Engineer: The target is a carrier domain-containing protein from Cytophagales: MITHKTNSLRQNIAQLIQQQKGIRTSRILTQSFEQLGFDLVDLIDIILAVEHKFEVTIPDEVPLNSVDDFVSFIKGEGAAAPLAVH

The starting nanobody, numbered sequentially along its chain: EVQLVESGGGLVQPGGSLRLSCAASGYSVSDMELGWYRQAPGKGREFVAAIKDEDSTRYADSVKGRFTISRDNSKNTVYLQMNSLRAEDTAVYYCAAVFKRPGMGVYWGQGTQVTVSS

The predicted pose of the binder on its target:
Amino acid sequence: MITHKTNSLRQNIAQLIQQQKGIRTSRILTQSFEQLGFDLVDLIDIILAVEHKFEVTIPDEVPLNSVDDFVSFIKGEGAAAPLAVH
Amino acid sequence: EVQLVESGGGLVQPGGSLRLSCAASGYSVSDMELGWYRQAPGKGREFVAAIKDEDSTRYADSVKGRFTISRDNSKNTVYLQMNSLRAEDTAVYYCAAVFKRPGMGVYWGQGTQVTVSS
């Protein structure tokens, strides 16, 4: 079940990105944002969506090159609570 | 580390013009994609314009034909020329940057106020 919680967060972020950018979650889960061809606008759209959904503030300089970087940030915030889905 | 400082905001009449500047330090603007966002009171930040290369620019539909983004690598600065300003352009304008290479995040400036009012 712990593995399923981690997969759930990763999947939730991938679904959020799909909703924002229209890219299949299978590509989002396997490719970096550079490989997906994301530009500045794409990254900011995703950041704002993640901040809203998970009620976090992502500081400047946090490296965000893949879904896993968002997962690491949310887990590293000390948000021990389960995935926030608001 | 990257610092972005916006300037050039102010009070202007409808139909007027302003030029915003975003001076970067720490890294060359040629290694970054830079853009302008704005936030009106009670609203979220919205995209205005972005520049990746001299030939690769994007604009929000609401500003096309009125605003021009440009880059001067020798001054390490990105500009937003705003013409034919309207009341709905009133907002705090933010410069944002991301490196063209992976491993760096998005950087924001502190914002510069633009007010379009008679």

Analyst: All structures and outcomes here are computed predictions, and no binding has been measured.

Engineer: The first candidate is L34F+G105Y. The binder's Leu34, in CDR1, grazes target Leu40, and its Gly105, in CDR3, grazes Val62 and Pro63. What happens?

Analyst: The pair is predicted to boost binding, and becomes the parent. Tyr105 lies against the target's Glu61, Val62 and Pro63, while Phe34 stays marginal. A ring covering that loop probably helps, though neither replacement is tested alone.

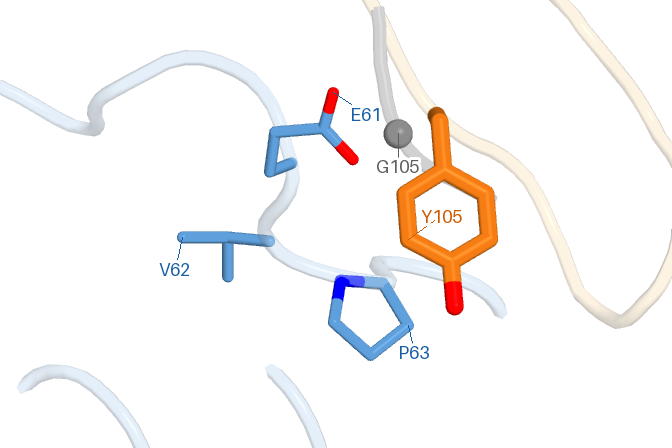
G105Y beside target Glu61, Val62 and Pro63, with the old side chain gray, the new one orange and target residues blue. Each close-up shows one of several predicted models, with close polar atoms joined by dashes; the text follows the consensus of the predictions, so the two can differ.

Engineer: What about K52R+V106I? The binder's Lys52, in CDR2, brushes target Asp39, and its Val106, in CDR3, rests on helix residues Leu43, Ile44 and Ile47.

Analyst: It ranks lower, so the parent stays. Arg52 forms a salt bridge with Asp39, but Ile106 loses Leu43. The larger side chain may sit less well on the helix.

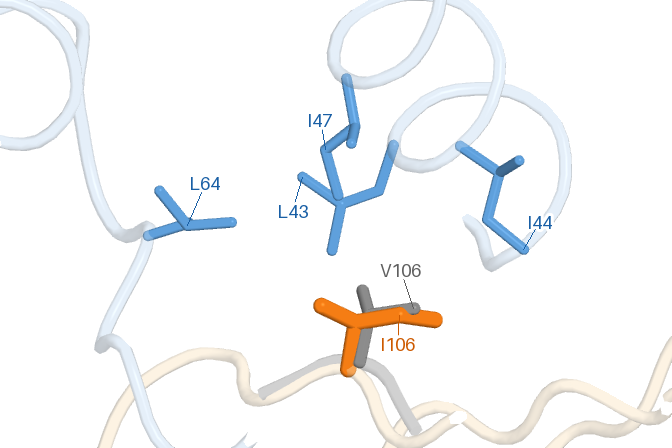
V106I with target Leu43, Ile44, Ile47 and Leu64.

Engineer: And G103Q, where the CDR3 glycine only skims target Asn65?

Analyst: The ranking is essentially unchanged, and glycine stays. Gln103 reaches target Pro63, and binder Met104 gains a backbone hydrogen bond to Asn65, but framework Arg45 leaves target Leu48. These shifts may cancel.

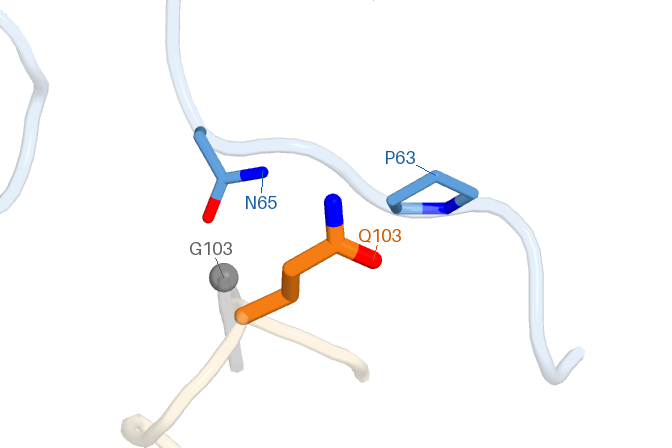
G103Q near target Pro63 and Asn65.

Engineer: Next is E33D+K100V. The binder's Glu33, in CDR1, touches target Leu40 and hydrogen-bonds to its backbone. Lys100, in CDR3, is at the fringe of target Glu34 and Phe38.

Analyst: The modelled interface deteriorates, and both are dropped. Asp33 still touches Leu40 but loses the hydrogen bond, plausibly because it is a carbon shorter. Val100 remains peripheral.

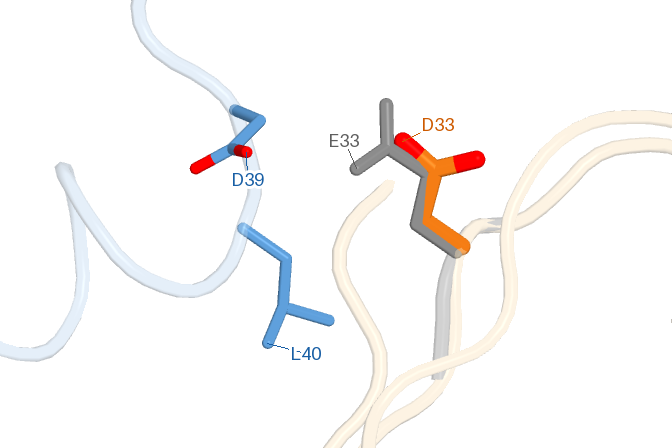
E33D beside target Asp39 and Leu40.

Engineer: How does G35Y+A97T fare? The binder's Gly35 in CDR1 and Ala97 in CDR3 each make slight contact with target Leu40.

Analyst: It ranks far lower and is discarded. The prediction settles on no reliable complex, so there are no contacts to read. Added bulk may take the space Leu40 needs.

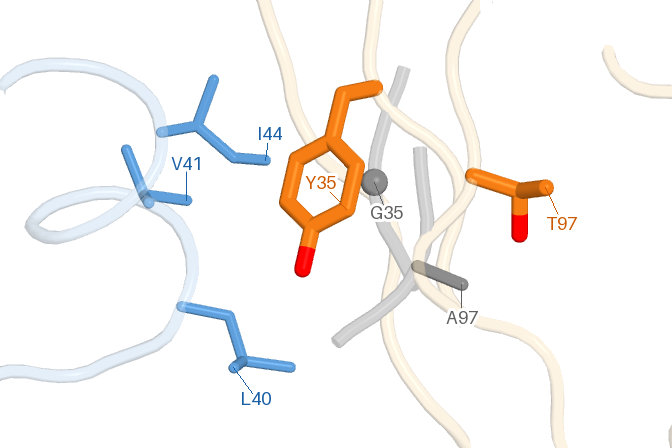
G35Y+A97T with target Leu40, Val41 and Ile44.

Engineer: What does E33K do, putting a positive charge in place of the binder glutamate bonded to Leu40's backbone?

Analyst: It is predicted to diminish binding sharply, so glutamate stays. Lys33 touches Leu40 without the hydrogen bond, and a new salt bridge from binder Lys100 to target Glu34 does not compensate. The position probably needs a hydrogen-bond acceptor, which lysine's side chain lacks.

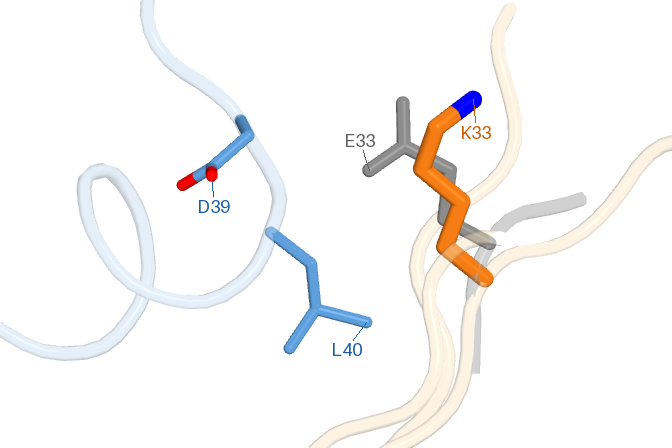
E33K next to target Asp39 and Leu40.

Engineer: Take K52L+S56G+V98L+K100N. In the binder's CDR2, Lys52 grazes Asp39 and Ser56 has no steady partner. In CDR3, Val98 rests on Leu40 and Lys100 skims Glu34 and Phe38.

Analyst: The modelled interface improves, making this the parent. Leu52 and Leu98 both meet target Asp39, Leu98 keeps Leu40, and binder Val106 now reaches Leu40 too. Gly56 and Asn100 contribute little contact. Closer packing around Asp39 and Leu40 may explain it, but the credit cannot be divided.

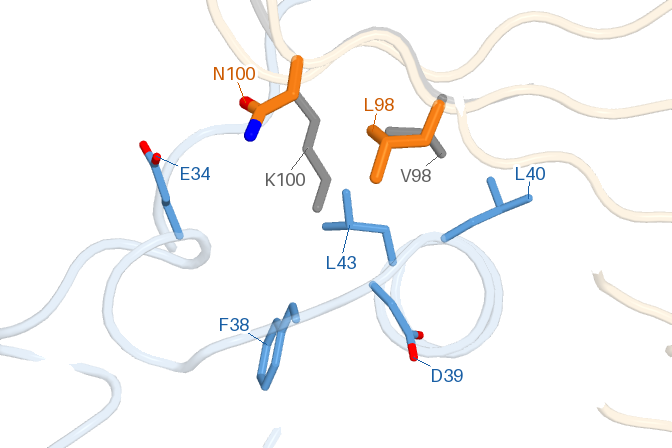
V98L+K100N with target Glu34, Phe38, Asp39, Leu40 and Leu43.

Engineer: What of A97S, at the binder alanine bordering target Leu40?

Analyst: It ranks about level, and alanine is retained. Ser97 brushes Leu40 just as lightly, so there seems to be room for a hydroxyl but no benefit from it.

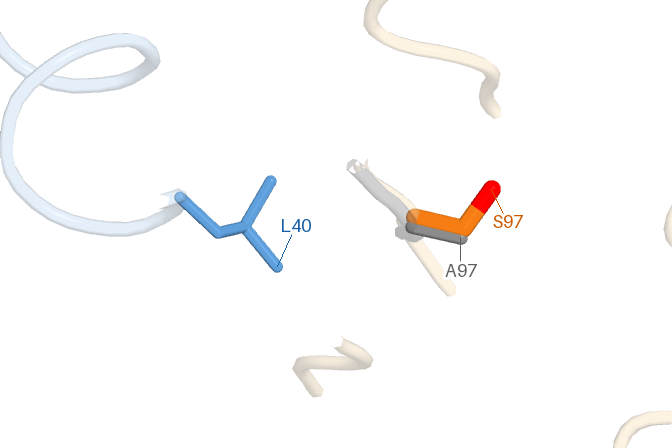
A97S near target Leu40.

Engineer: And G35M alone, at the binder glycine that grazes the same leucine?

Analyst: The candidate ranks far lower, with no dependable pose, and glycine stays. This isolates position 35: even a flexible side chain appears too much, presumably because it crowds Leu40.

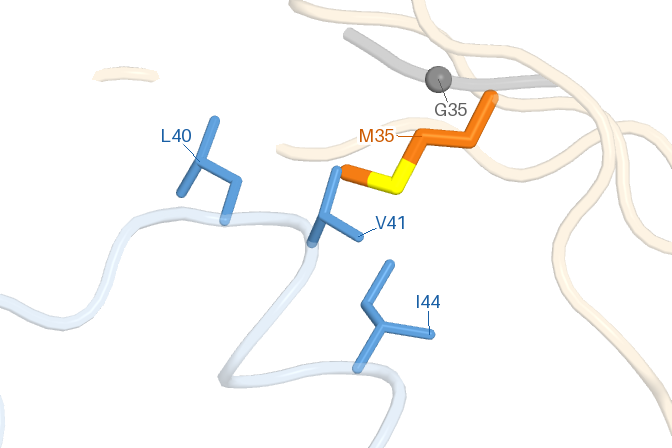
G35M with target Leu40, Val41 and Ile44.

Engineer: G103Q comes up again on the present parent, whose Gly103 still only skims target Asn65. What is the result?

Analyst: This time it is predicted to boost binding, and is carried forward. Gln103 lies against both Pro63 and Asn65. The intervening replacements may have positioned CDR3 to use the longer side chain, so one replacement can fare differently in different parents.

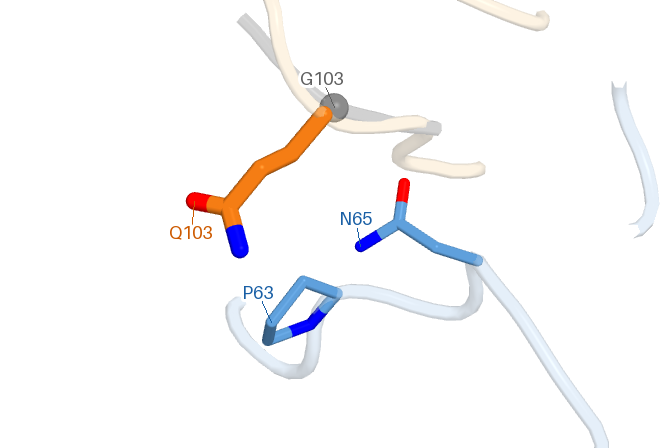
G103Q alongside target Pro63 and Asn65.

Engineer: Consider L98Y+Q103H. The binder's Leu98 sits against Asp39 and Leu40, and its Gln103 against Pro63 and Asn65.

Analyst: The modelled interface deteriorates badly, and the parent stands. Tyr98 adds target Leu43 and His103 hydrogen-bonds to Asn65, but binder Leu52 loses Asp39 and Val106 loses Leu40. The bulky tyrosine may displace its neighbours, though histidine could share the blame.

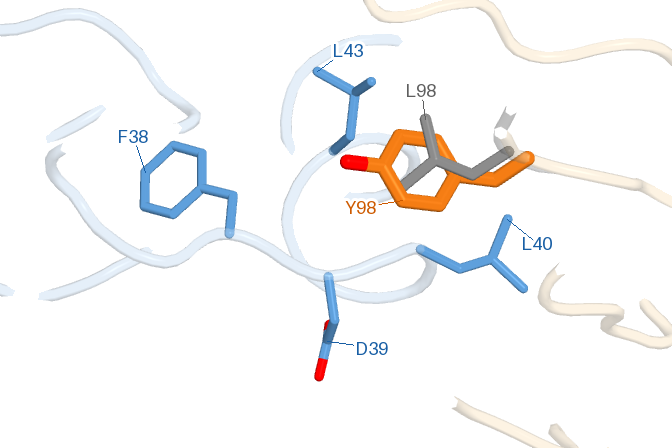
L98Y with target Phe38, Asp39, Leu40 and Leu43.

Engineer: Then E33Q+M104I? Binder Glu33 bonds to Leu40's backbone. Met104, in CDR3, touches target Phe33, Glu34 and Leu43, while its backbone hydrogen-bonds to Leu64 and Asn65.

Analyst: This ranks higher and becomes the parent. Gln33 keeps the hydrogen bond and also meets Asp39. It offers glutamate's reach without a negative charge, which may suit that acidic neighbour. Ile104 gives up methionine's packing but keeps the backbone bonds, suggesting these matter more. Either replacement could be responsible.

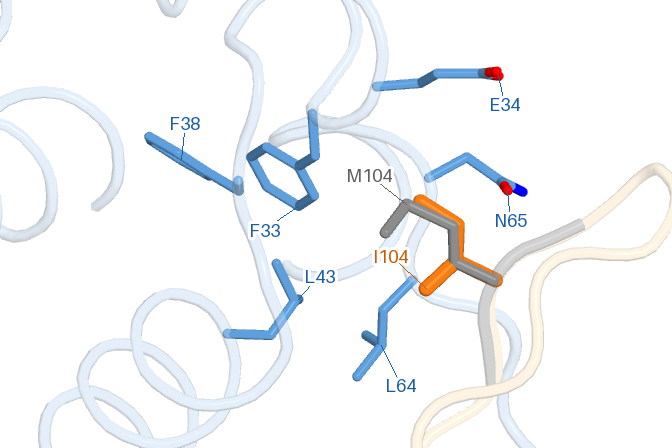
M104I among target Phe33, Glu34, Phe38, Leu43, Leu64 and Asn65.

Engineer: How about R58K+Y105K? The binder's Arg58, in CDR2, forms a salt bridge with Asp39 and leans on Val41. Its Tyr105 covers Glu61, Val62 and Pro63.

Analyst: They are predicted to diminish binding, so neither is kept. Lys58 preserves the salt bridge but loses Val41, and Lys105 loses Val62 without forming a salt bridge to Glu61. The broad, flat groups of arginine and tyrosine probably cover these surfaces better.

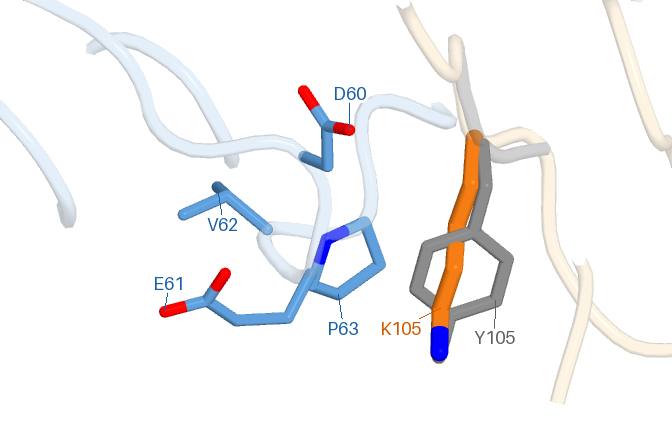
Y105K beside target Asp60, Glu61, Val62 and Pro63.

Engineer: What happens with A97L+I104S? Binder Ala97 grazes Leu40, and Ile104 holds Leu64 and Asn65 through its backbone.

Analyst: It ranks much lower and is set aside. The nanobody shifts on the target: Ser104 loses those backbone bonds, Leu97 finds no steady partner, and Gln33 lets go of Asp39 and Leu40. Crowding at 97 or a looser CDR3 with serine could each cause the move.

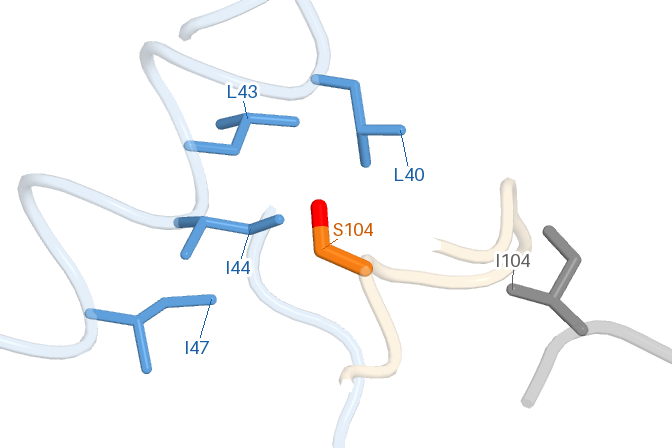
I104S with target Leu40, Leu43, Ile44 and Ile47, the old binder laid onto the new pose.

Engineer: And A97L+V106N? Binder Ala97 again borders Leu40, while Val106 nestles against Leu40, Leu43, Ile44 and Ile47.

Analyst: The ranking falls far lower, no trustworthy pose emerges, and the parent remains. A polar amide probably suits that hydrophobic patch poorly. However, both candidates containing Leu97 fare badly, so asparagine cannot be singled out.

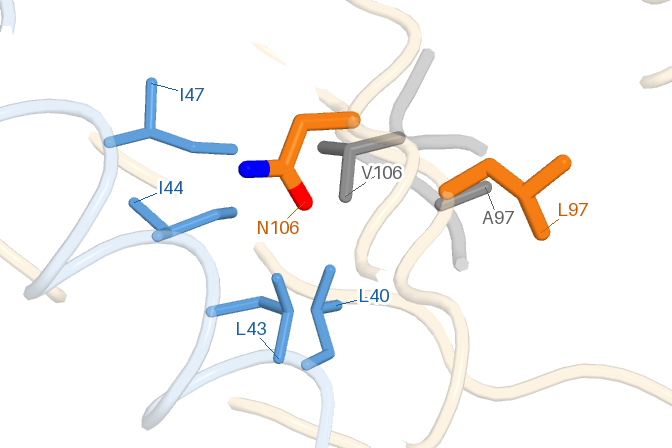
A97L+V106N with target Leu40, Leu43, Ile44 and Ile47, the variant laid onto the earlier design's pose.

Engineer: Now N100K+P102Y+Q103K+Y105K, all in CDR3. Asn100 skims target Glu34, Pro102 has no steady contact, Gln103 meets Pro63 and Asn65, and Tyr105 spans Glu61 to Pro63.

Analyst: The set is predicted to diminish binding greatly, and is dropped. Lys103 turns to the backbone of target Phe38, Lys105 keeps only Glu61, and Lys100 and Tyr102 offer little. Binder Ile104 loses Asn65, Val106 loses Ile47, and Tyr107 loses Asp60. CDR3 seems to loosen, and the added lysines gain no salt bridges despite the acidic surroundings.

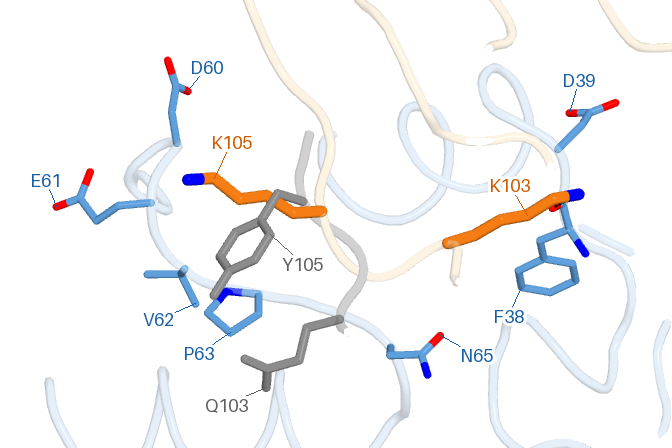
Q103K+Y105K with target Phe38, Asp39, Asp60, Glu61, Val62, Pro63 and Asn65.

Engineer: What about Q103H+V106F? Binder Gln103 rests on Pro63 and Asn65, and Val106 on Leu40, Leu43, Ile44 and Ile47.

Analyst: The modelled interface deteriorates, leaving the parent in place. His103 keeps both partners and hydrogen-bonds to Asn65. Phe106 keeps Ile47 but trades the other helix residues for target Ile58 and Leu64. The ring is probably too large for valine's spot, although its effect is not isolated.

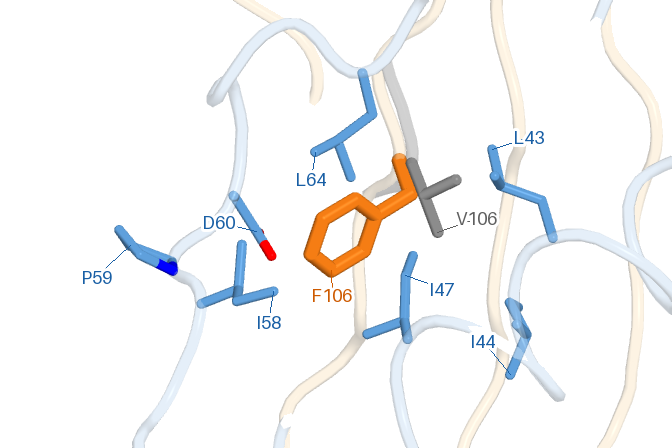
V106F with target Leu43, Ile44, Ile47, Ile58, Pro59, Asp60 and Leu64.

Engineer: And F34V+G35N+A96Y+L98I? The binder's Phe34 and Gly35 graze Leu40, Ala96 in CDR3 brushes Leu40 and Ile44, and Leu98 lies on Leu40 and Leu43.

Analyst: It ranks far lower, without a credible pose, and is not kept. Any of these replacements could contribute, but the result matches the other candidates that give position 35 a side chain.

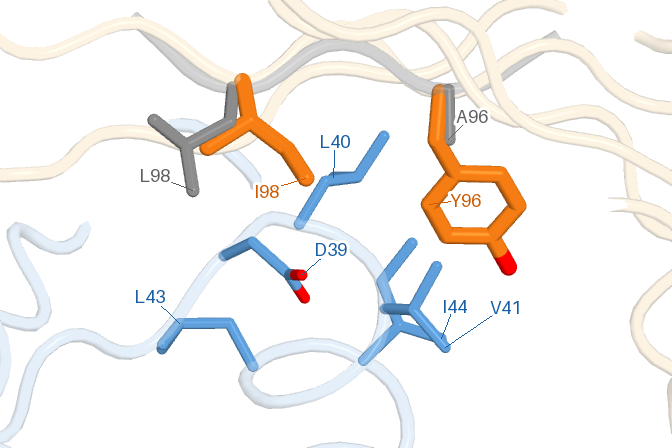
A96Y+L98I with target Asp39, Leu40, Val41, Leu43 and Ile44, the variant laid onto the earlier design's pose.

Engineer: Which design comes out best, and what does this target want?

Analyst: The best carries E33Q+L34F+K52L+S56G+V98L+K100N+G103Q+M104I+G105Y. It ranks far higher than the start, with a confidently predicted interface: EVQLVESGGGLVQPGGSLRLSCAASGYSVSDMQFGWYRQAPGKGREFVAAILDEDGTRYADSVKGRFTISRDNSKNTVYLQMNSLRAEDTAVYYCAALFNRPQIYVYWGQGTQVTVSS

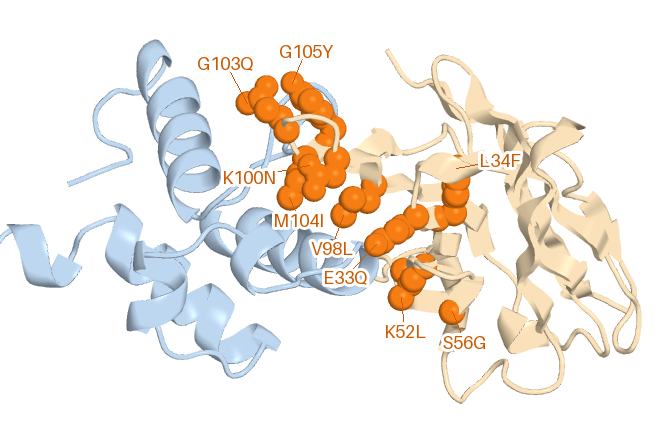
The whole final complex, target pale blue and binder pale orange, with side chains that differ from the start as orange spheres.

Analyst: The predictions favor moderately sized aliphatic side chains against the target's hydrophobic helix: Leu98 on Leu40 and Leu43, and Val106 on those plus Ile44 and Ile47. The framework completes the cover, with Tyr37 and Trp108 on Ile44, Phe47 on Val41 and Arg45 on Leu48.

Around target Asp39, they favor Arg58 for the salt bridge, Leu52 for packing, and Gln33 as a neutral side chain long enough to hydrogen-bond to Leu40's backbone. Along the target loop from Asp60 to Asn65, they favor glutamine at binder position 103, tyrosine at 105 and 107, and intact backbone hydrogen bonds from Ile104 and Trp108.

They disfavor anything beyond glycine at binder position 35, and aspartate or lysine at 33. On evidence from combined replacements, they also disfavor anything larger than serine at 97, rings at 98 or 106, a polar residue at 106, and lysines that sacrifice CDR3 packing for charge.